Designing a minibinder against an octopus peptidylprolyl isomerase

Target, peptidylprolyl isomerase from Octopus (possibly a single domain): MKRLPQDIIPPLTFLCILVTLCHCEETTEPLENVKIEILKVSENCKRTVKRGDMLKVNYKGYLENGKVFDDSEKQKEPFEFQVDGGTMIKGWQLGLKGACRGETRKLIIPPKYGFGEYGNPAGIPGNSILTYVIEIVSIEDGPEIPDTFSLIDANDDKRLSKEEVQIFFREQDKTIGASNHIESMNLMFMYEDIDKDGYISHFEFNGPKHVEL

Starting binder: MKRTEEERKEYLRELASKIISIMSALADEDLDEEKREELKKELKELVEEFRKESGNPRPSIGYIIGSAL

Co-folded model of the target and the binder:
């Protein structure tokens, strides 16, 4: 029997190459979804946030560089809104469901669920990742959410075309002299057509809608 | 003379309409840079006034558009 050591390549060199290659891949993934971190748990959760609830919240919002861009403390009372009611950015709708009263959540919101590629010229740049720290002060029943999506979706194909949106805005504005319906349609698609396929899907739509199916 | 709820809604509609027009103008990539900065400053002031009058410090684009109708 011959000695076999010549066929055994030193494992240390081979292992170092493999470990180096593995480490190079961890740092390149963009944020795709709202990241939720619970900073303070509720001591007695009897009710969780769900679609249609009226919430009162205290919050502070931060840009990636740590700059505060909004703070509910500048107002005298907690901010009130309806979950899925169409008044708030999608990142809040996605990030607050399931929260308890008294809970504080940190939300890290990718631009597509915040203010998008175009931002808000009053202090939010385009393509901003937003961090919100949100305390749930109260959860109450809210009114029924109207199905505005179905009113726009004239052919019932569960997506909104530019033509459908333009017709809807024109019909809403026909009794009033000042009309921005073309500008409004273009802005709505700039902000809400996330996958840029020329349609606003039921999921992409931020306005009032009934649950699909 | 005090502002009625109707007058407040009309004021919000006027603010929202101006905001929409300026945002649409700013979407033009060929806009002169000096004019662009003027419009950005005006937009910031209008958005702050809209937030105060509406009570919505975080209006979505859909909320602003709906207010202009």
């Amino acid at each position: 029997m011959k000695r076999l050591p010549q066929d055994i390549i030193p494992p240390l060199t081979f292992l170092c190459i493999l470990v180096t290659l593995c480490h190079c891949e961890e740092t390149t993934e963009p944020l795709e979804n709202v990241k939720i971190e619970i900073l303070k748990v509720s001591e007695n959760c009897k009710r969780t946030v769900k679609r249609g609830d009226m919430l009162k919240v205290n919050y502070k919002g931060y840009l990636e560089n740590g700059k505060v861009f909004d703070d509910s403390e500048k107002q005298k009372e907690p901010f009130e809104f309806q979950v899925d009611g169409g008044t708030m950015i999608k990142g809040w709708q996605l990030g607050l469901k399931g929260a308890c009263r008294g809970e504080t959540r940190k939300l890290i919101i990718p631009p597509k669920y915040g203010f998008g590629e175009y931002g808000n010229p009053a202090g939010i740049p385009g393509n901003s990742i937003l961090t919100y720290v949100i305390e749930i002060v109260s959860i109450e029943d809210g009114p029924e959410i109207p199905d505005t999506f179905s009113l726009i979706d004239a052919n019932d194909d569960k997506r909104l075309s530019k033509e459908e949106v333009q017709i809807f805005f024109r019909e809403q504005d026909k009794t009033i002299g000042a009309s921005n319906h073309i500008e409004s349609m273009n802005l709505m698609f700039m902000y809400e057509d996330i996958d840029k396929d020329g349609y606003i899907s039921h999921f992409e739509f931020n306005g009032p809608k009934h649950v699909e199916l | 003379m005090k502002r009625t709820e109707e007058e407040r809604k009309e004021y919000l509609r006027e603010l929202a309409s101006k905001i929409i027009s300026i945002m649409s103008a700013l979407a033009d990539e060929d806009l002169d840079e000096e004019k662009r900065e003027e419009l950005k400053k005006e937009l910031k002031e209008l958005v702050e006034e809209f937030r105060k009058e509406s009570g919505n410090p975080r209006p979505s684009i859909g909320y602003i558009i709906g207010s202009a109708l």

All structures and binding effects described here were computed, and none was measured.

1. The first mutant combined Ile20→Tyr and Ile61→Val in the binder, and it scored far below the starting design. Ile20, in helix 1, had rested against the target's Asn180, Glu183 and Leu187, while Ile61, in helix 3, had covered target Leu187 and Tyr191. The mutant could not be placed reliably on the target. A bulky ring at 20 or a shorter side chain at 61 may have spoiled the fit around Leu187, but their effects could not be separated. The starting design remained the parent sequence, the best so far and the basis for the next mutant.

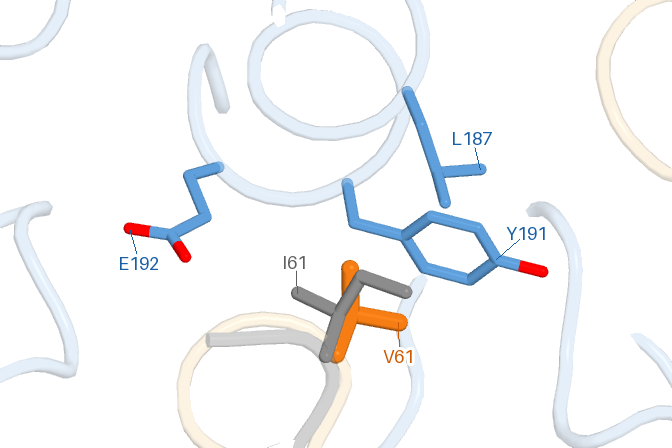
Binder Ile61→Val beside target Leu187, Tyr191 and Glu192, with the old side chain in gray, the new one in orange and target residues in blue. Each close-up shows one of several predicted models, with close polar atoms joined by dashes; the description keeps to bonds found in a majority of the models.

2. Arg13→Ile and Leu43→Glu together were predicted to weaken binding, and neither was kept. In binder helix 1, Arg13 had lacked a steady partner, whereas isoleucine reached the target's Ile176. In helix 2, glutamate lay against target Pro121 just as leucine had. The contacts alone did not explain the decline, although a carboxylate is a poor match for the nonpolar ring of a proline.

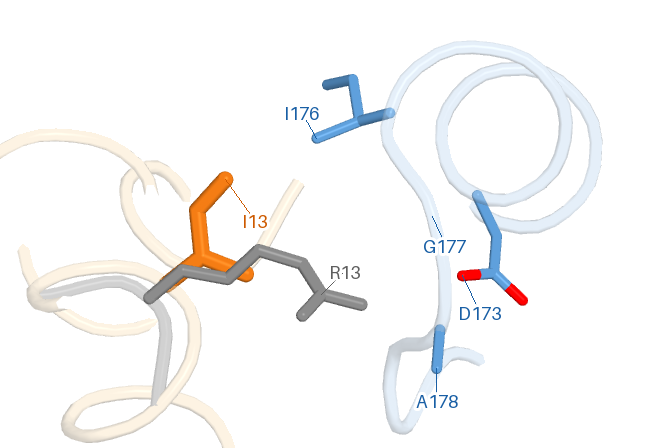
Binder Arg13→Ile with target Asp173, Ile176, Gly177 and Ala178.

3. Lys44→Phe, in binder helix 2, left predicted binding essentially unchanged. The lysine had made no lasting contact, and the new ring settled against target Ala122. Elsewhere, binder Arg58 picked up target Ile124, while binder Ser60 lost its backbone hydrogen bond with target Thr87. These small shifts may have offset one another, and the parent sequence was retained.

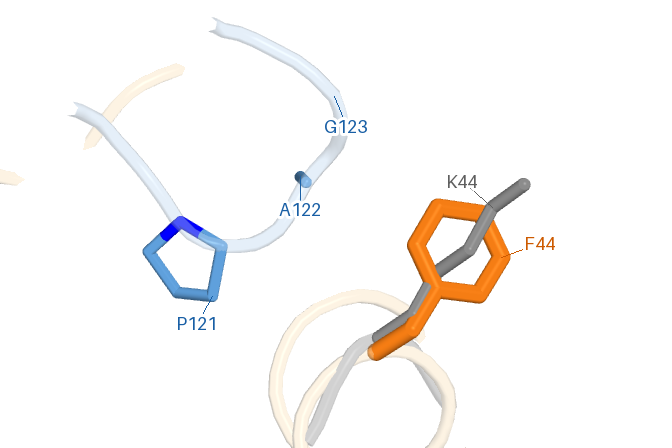
Binder Lys44→Phe with target Pro121, Ala122 and Gly123.

4. The mutant carrying Met23→Leu and Asn56→Trp ranked lower than the parent sequence and was dropped. Met23, in binder helix 1, had lain across target Leu187 and Tyr191. Asn56, in the loop before helix 3, had formed a hydrogen bond to the backbone of target Thr87. No dependable binding arrangement emerged for the mutant. Leucine has less reach than methionine and tryptophan is far bulkier than asparagine, so either could have disturbed the fit.

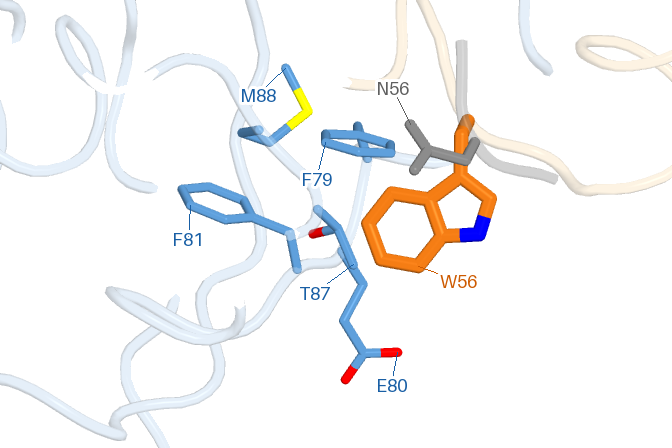
Binder Asn56→Trp with target Phe79, Glu80, Phe81, Thr87 and Met88.

5. With Lys44→Val, the binder scored about level with the parent sequence, which stayed in place. Valine only grazed target Pro121, where lysine had had no steady contact. Since charged, aromatic and small branched side chains all fared alike, position 44 probably lay at the margin of the interface.

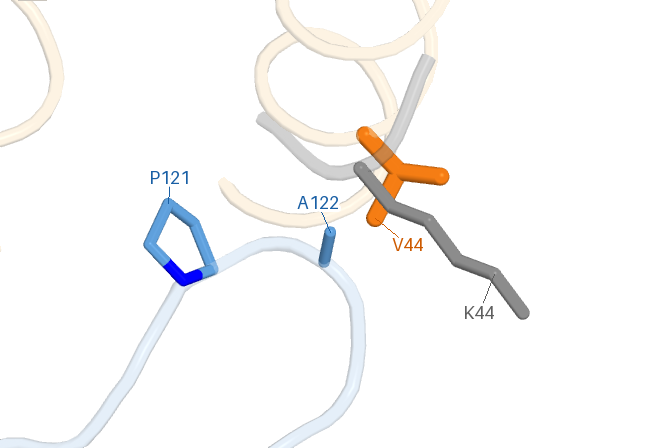
Binder Lys44→Val with target Pro121 and Ala122.

6. Arg58→Tyr, in the binder loop before helix 3, was predicted to strengthen binding. Arginine had formed a salt bridge with target Asp70 and a hydrogen bond with Tyr132, and it had pressed against Phe69, Asp70, Met88, Phe115 and Tyr132. Tyrosine gave up both polar interactions, along with the packing against Met88 and Tyr132. It stayed against Phe69, Asp70 and Phe115, reached Ala122 and Ile124, and formed a hydrogen bond to the Phe69 backbone. Binder Met23 also gained target Pro121. This largely nonpolar pocket seemed to suit an aromatic ring better than a charge, which is costly to remove from water even when paired. The mutant became the parent sequence.

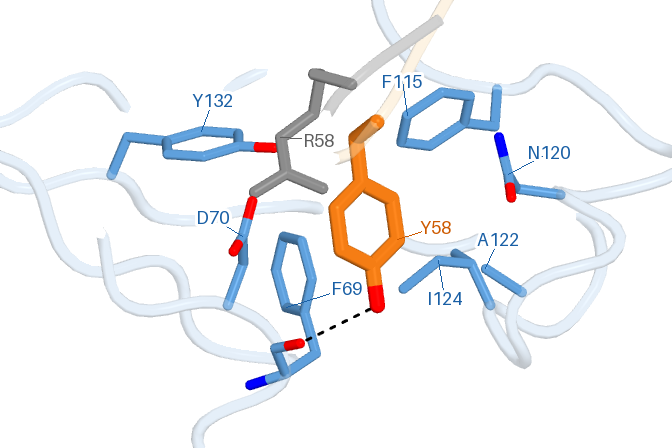
Binder Arg58→Tyr with target Phe69, Asp70, Phe115, Asn120, Ala122, Ile124 and Tyr132.

7. Predicted binding was improved by Met23→Trp with Gly66→Phe, and both were carried forward. In binder helix 1, tryptophan kept methionine's contacts with target Pro121, Leu187 and Tyr191, added Asn120, and formed a hydrogen bond to Tyr191. In helix 3, glycine had offered no steady contact, whereas phenylalanine nestled among target Thr148, Phe168, Phe169 and Phe205. Binder Leu26 and Leu43 gained target Pro121 and Ala122, respectively, and binder Arg51 formed a salt bridge with Asp70. In exchange, binder Ile20 left Leu187, Val47 left Pro121, and Tyr58 lost its bond to the Phe69 backbone. Both new rings plausibly helped by covering nonpolar surface, though neither was tested alone.

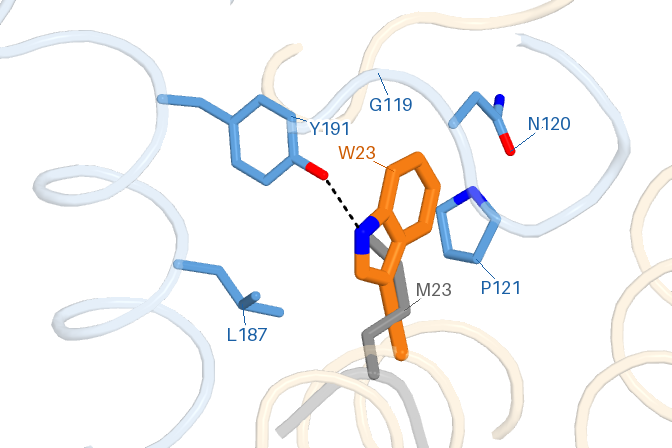
Binder Met23→Trp with target Gly119, Asn120, Pro121, Leu187 and Tyr191.

8. Asn56→Tyr paired with Ile65→Ala scored below the parent sequence and was set aside. Binder Asn56 by now lay against target Phe79, and tyrosine kept that contact while adding Thr87. In helix 3, Ile65 had spanned target Phe169, Ser184, Leu187 and Met188, but alanine reached only Phe169. Binder Ile20 regained Leu187. A gap left by the smaller side chain at 65 was a likely cause, although a cost from the ring at 56 could not be excluded.

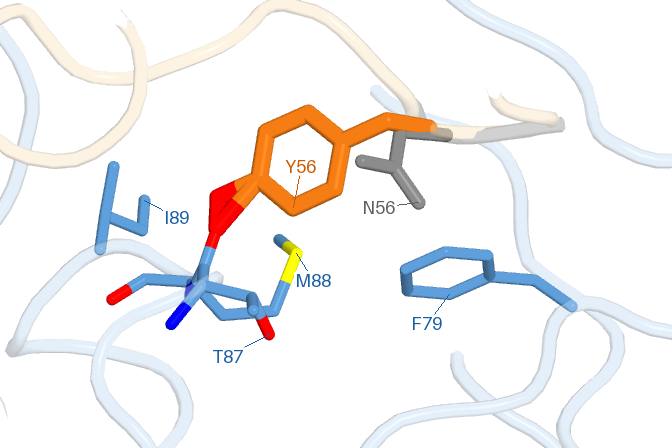
Binder Asn56→Tyr with target Phe79, Thr87, Met88 and Ile89.

9. Ile20→Ser and Phe66→Tyr reduced predicted binding sharply, so neither was adopted. Binder Ile20 had leaned on target Asn180 and Glu183, and Phe66 had occupied the site formed by Thr148, Phe168, Phe169 and Phe205. The mutant's position on the target was too uncertain for contacts to be assigned. Serine removed nonpolar bulk, while tyrosine may have pushed a hydroxyl into a hydrophobic space. Both mutants that replaced Ile20 had fared much worse, but each also carried another substitution.

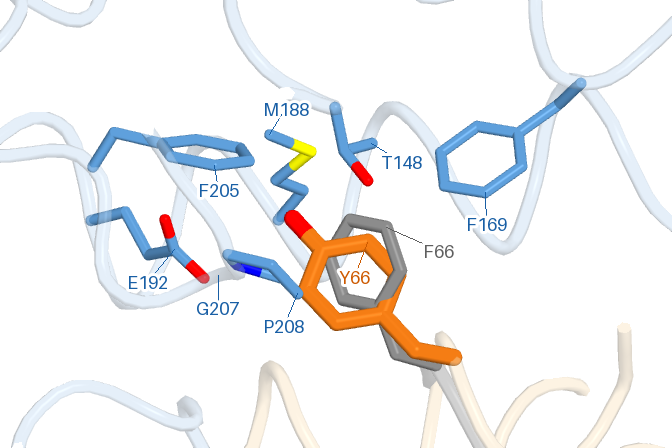
Binder Phe66→Tyr with target Thr148, Phe169, Met188, Glu192, Phe205, Gly207 and Pro208.

10. The combination of Leu26→Phe and Leu43→Glu ranked far lower than the parent sequence and was discarded. In binder helix 1, phenylalanine met target Pro121 as leucine had. Leu43 had covered target Pro121 and Ala122, whereas glutamate merely brushed Asn120 and Ala122. Binder Trp23 also lost Asn120 and all contact with Tyr191, including the hydrogen bond. Binder Ile20 recovered Leu187, and Asn56 and Ser60 bonded to the backbone of target Thr87 and Gly86, respectively, but this did not compensate. Glu43 had now appeared in two poorer mutants, suggesting, without isolating the effect, that its charge was unwelcome beside this target loop.

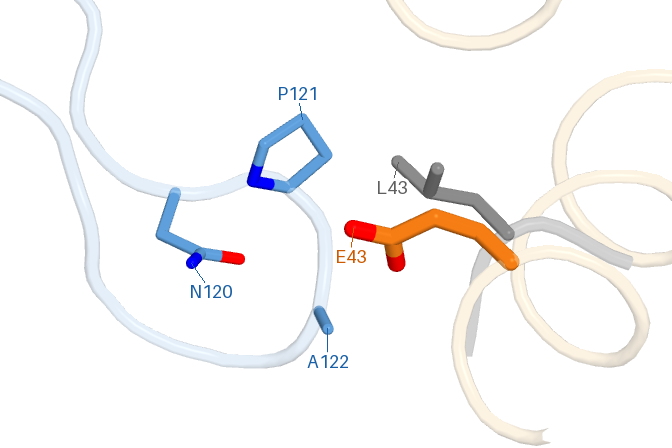
Binder Leu43→Glu with target Asn120, Pro121 and Ala122.

11. Ser21→Tyr, in binder helix 1, made no appreciable difference to predicted binding. Serine had formed a hydrogen bond with target Asn180, which tyrosine touched only lightly. That bond therefore seemed to contribute little, perhaps because water could replace it. The parent sequence kept its serine.

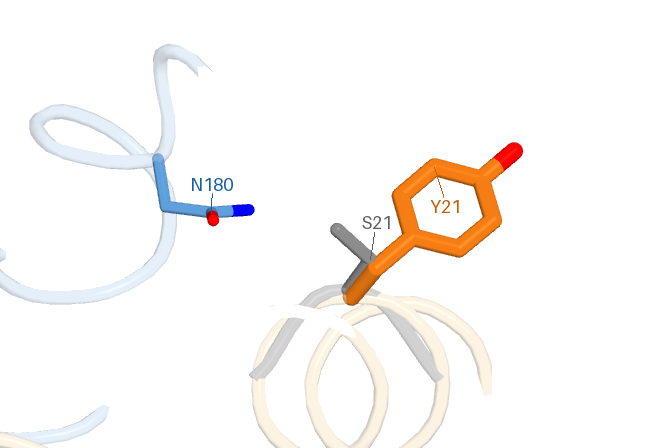
Binder Ser21→Tyr with target Asn180.

12. A mutant with Ser60→Thr and Gly62→Met scored above the parent sequence and replaced it. In the binder loop, Ser60 had only skimmed target Ile89 and Phe115, whereas threonine, with its extra methyl group, sat firmly against Ile89. In helix 3, Gly62 had scarcely reached target Glu192, but methionine extended across Met188, Glu192 and Phe205. Binder Phe66 lost its contact with Phe169. Filling underused space with nonpolar atoms probably accounted for the gain, though the share of each substitution was unknown.

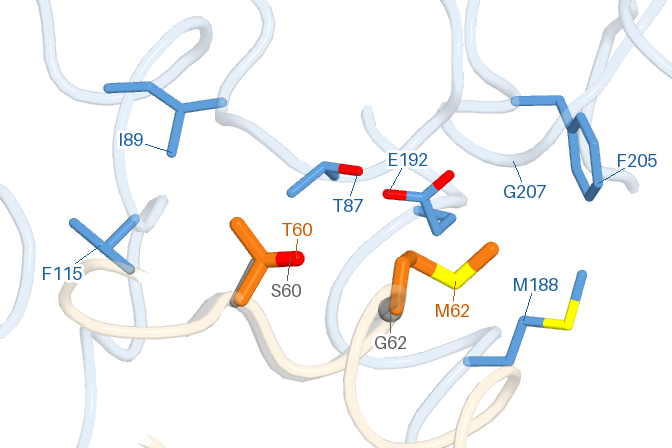
Binder Gly62→Met and Ser60→Thr with target Thr87, Ile89, Phe115, Met188, Glu192, Phe205 and Gly207.

13. Leu43→Ile together with Leu69→Ile ranked about even with the parent sequence and was not taken up. At binder position 43, isoleucine held target Pro121 but let go of Ala122. At the binder's C-terminus, Ile69 met target Phe168, Phe169 and Gln172, just as leucine had. Both sites appeared to tolerate a different branching pattern when size and hydrophobicity were preserved.

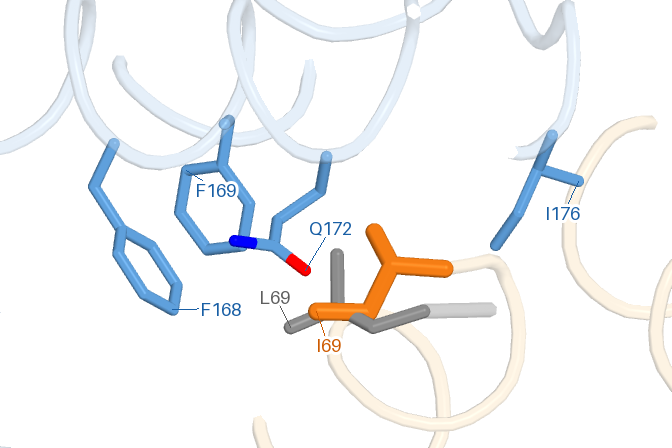
Binder Leu69→Ile with target Phe168, Phe169, Gln172 and Ile176.

14. Leu26→Tyr and Pro57→Val were predicted to leave binding much as it was, and the parent sequence stood. Binder Tyr26 stayed against target Pro121. In the binder loop, valine kept proline's contacts with target Phe79 and Met88 but not Tyr59. Binder Asn56 traded Phe79 for hydrogen bonds to target Tyr59 and the Asp71 backbone. Binder Lys44 took over Ala122 from Leu43, and Tyr58 lost a bond to the backbone of target Gly123. The tolerance of a ring at 26 added to the suspicion that Glu43 had caused the decline in mutant 10.

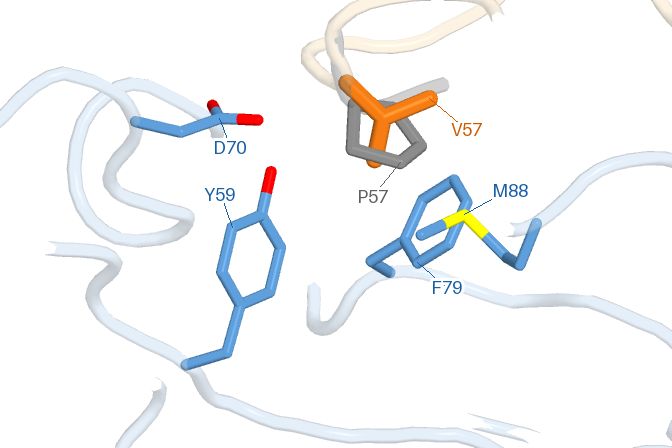
Binder Pro57→Val with target Tyr59, Asp70, Phe79 and Met88.

15. Predicted binding was effectively unchanged by Glu48→Phe with Ala68→Leu, and neither was retained. Position 48, in binder helix 2, made no steady target contact with either side chain. In helix 3, Ala68 had just grazed target Ile176, while leucine lay against Asn180. Binder Ser17 gained a backbone hydrogen bond to Asn180, and Lys44 reached Ala122. However, binder Tyr58 lost its contact with Asn120 and its bonds to the backbone of Ala122 and Gly123, which may have cancelled any benefit.

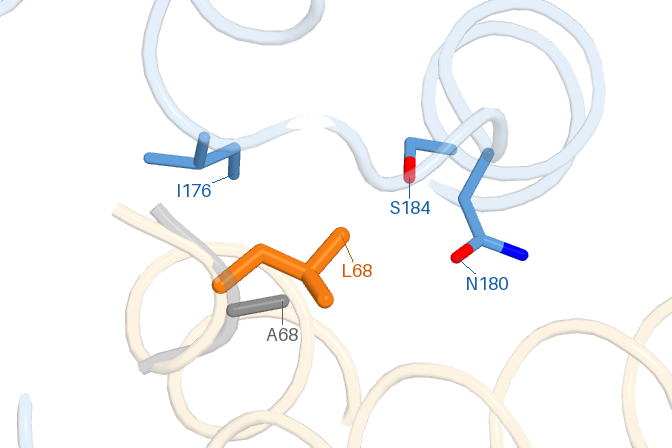
Binder Ala68→Leu with target Ile176, Asn180 and Ser184.

16. Tyr63→Gln, in binder helix 3, scored neither clearly above nor below the parent sequence and was not kept. Glutamine rested against target Thr87, as tyrosine had, and added a hydrogen bond to its backbone. Binder Lys44 gained Ala122, and Thr60 gained Phe115. An aromatic ring was apparently unnecessary here, and the added contacts brought no evident advantage.

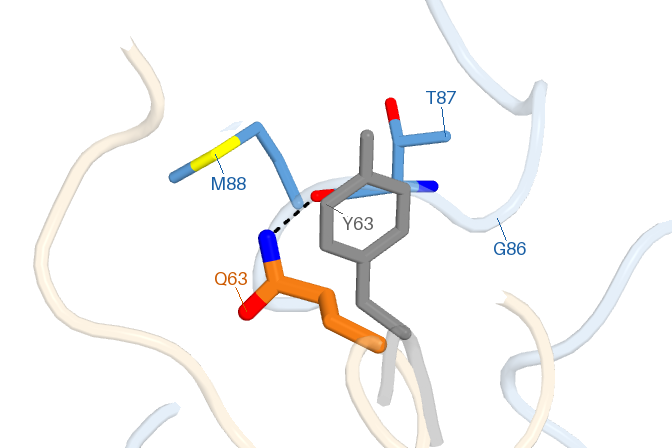
Binder Tyr63→Gln with target Gly86, Thr87 and Met88.

The best design was mutant 12, which carried Met23→Trp, Arg58→Tyr, Ser60→Thr, Gly62→Met and Gly66→Phe. It ranked far higher than the starting design, and its interface was predicted with confidence.

Final binder: MKRTEEERKEYLRELASKIISIWSALADEDLDEEKREELKKELKELVEEFRKESGNPYPTIMYIIFSAL

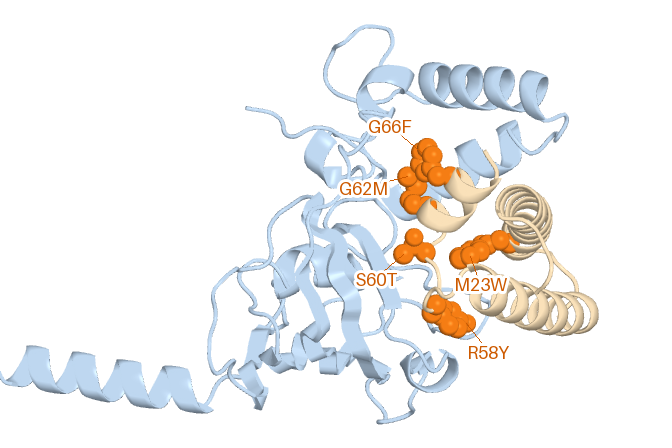
The whole final complex, with the target in pale blue, the binder in pale orange and the side chains that differ from the start as orange spheres.

Overall, the predictions favored aromatic and nonpolar side chains that filled the target's hydrophobic sites. The clearest case, and the only gain from a single substitution, was tyrosine at binder position 58, which ended among target Asn120, Ala122 and Ile124 with hydrogen bonds to the target backbone. As pairs, the predictions also favored Trp23 between target Pro121 and Tyr191 with Phe66 against Phe168 and Phe205, and Thr60 against Ile89 with Met62 against Met188 and Phe205. They supported keeping isoleucine at binder positions 20, 61 and 65, along the target's helical surface around Leu187, and leucine or isoleucine at 43 and 69. Binder positions 21, 26, 44, 48, 57, 63 and 68 tolerated changes without an overall gain.

The predictions argued against glutamate at binder position 43, smaller side chains at 23, 61 or 65, serine or tyrosine at 20, large rings at 56, and a hydroxyl on the ring at 66, although all these warnings came from paired substitutions. Extra contacts at the margin counted for little, and the favored designs were those that filled space within the interface while preserving its existing nonpolar fit.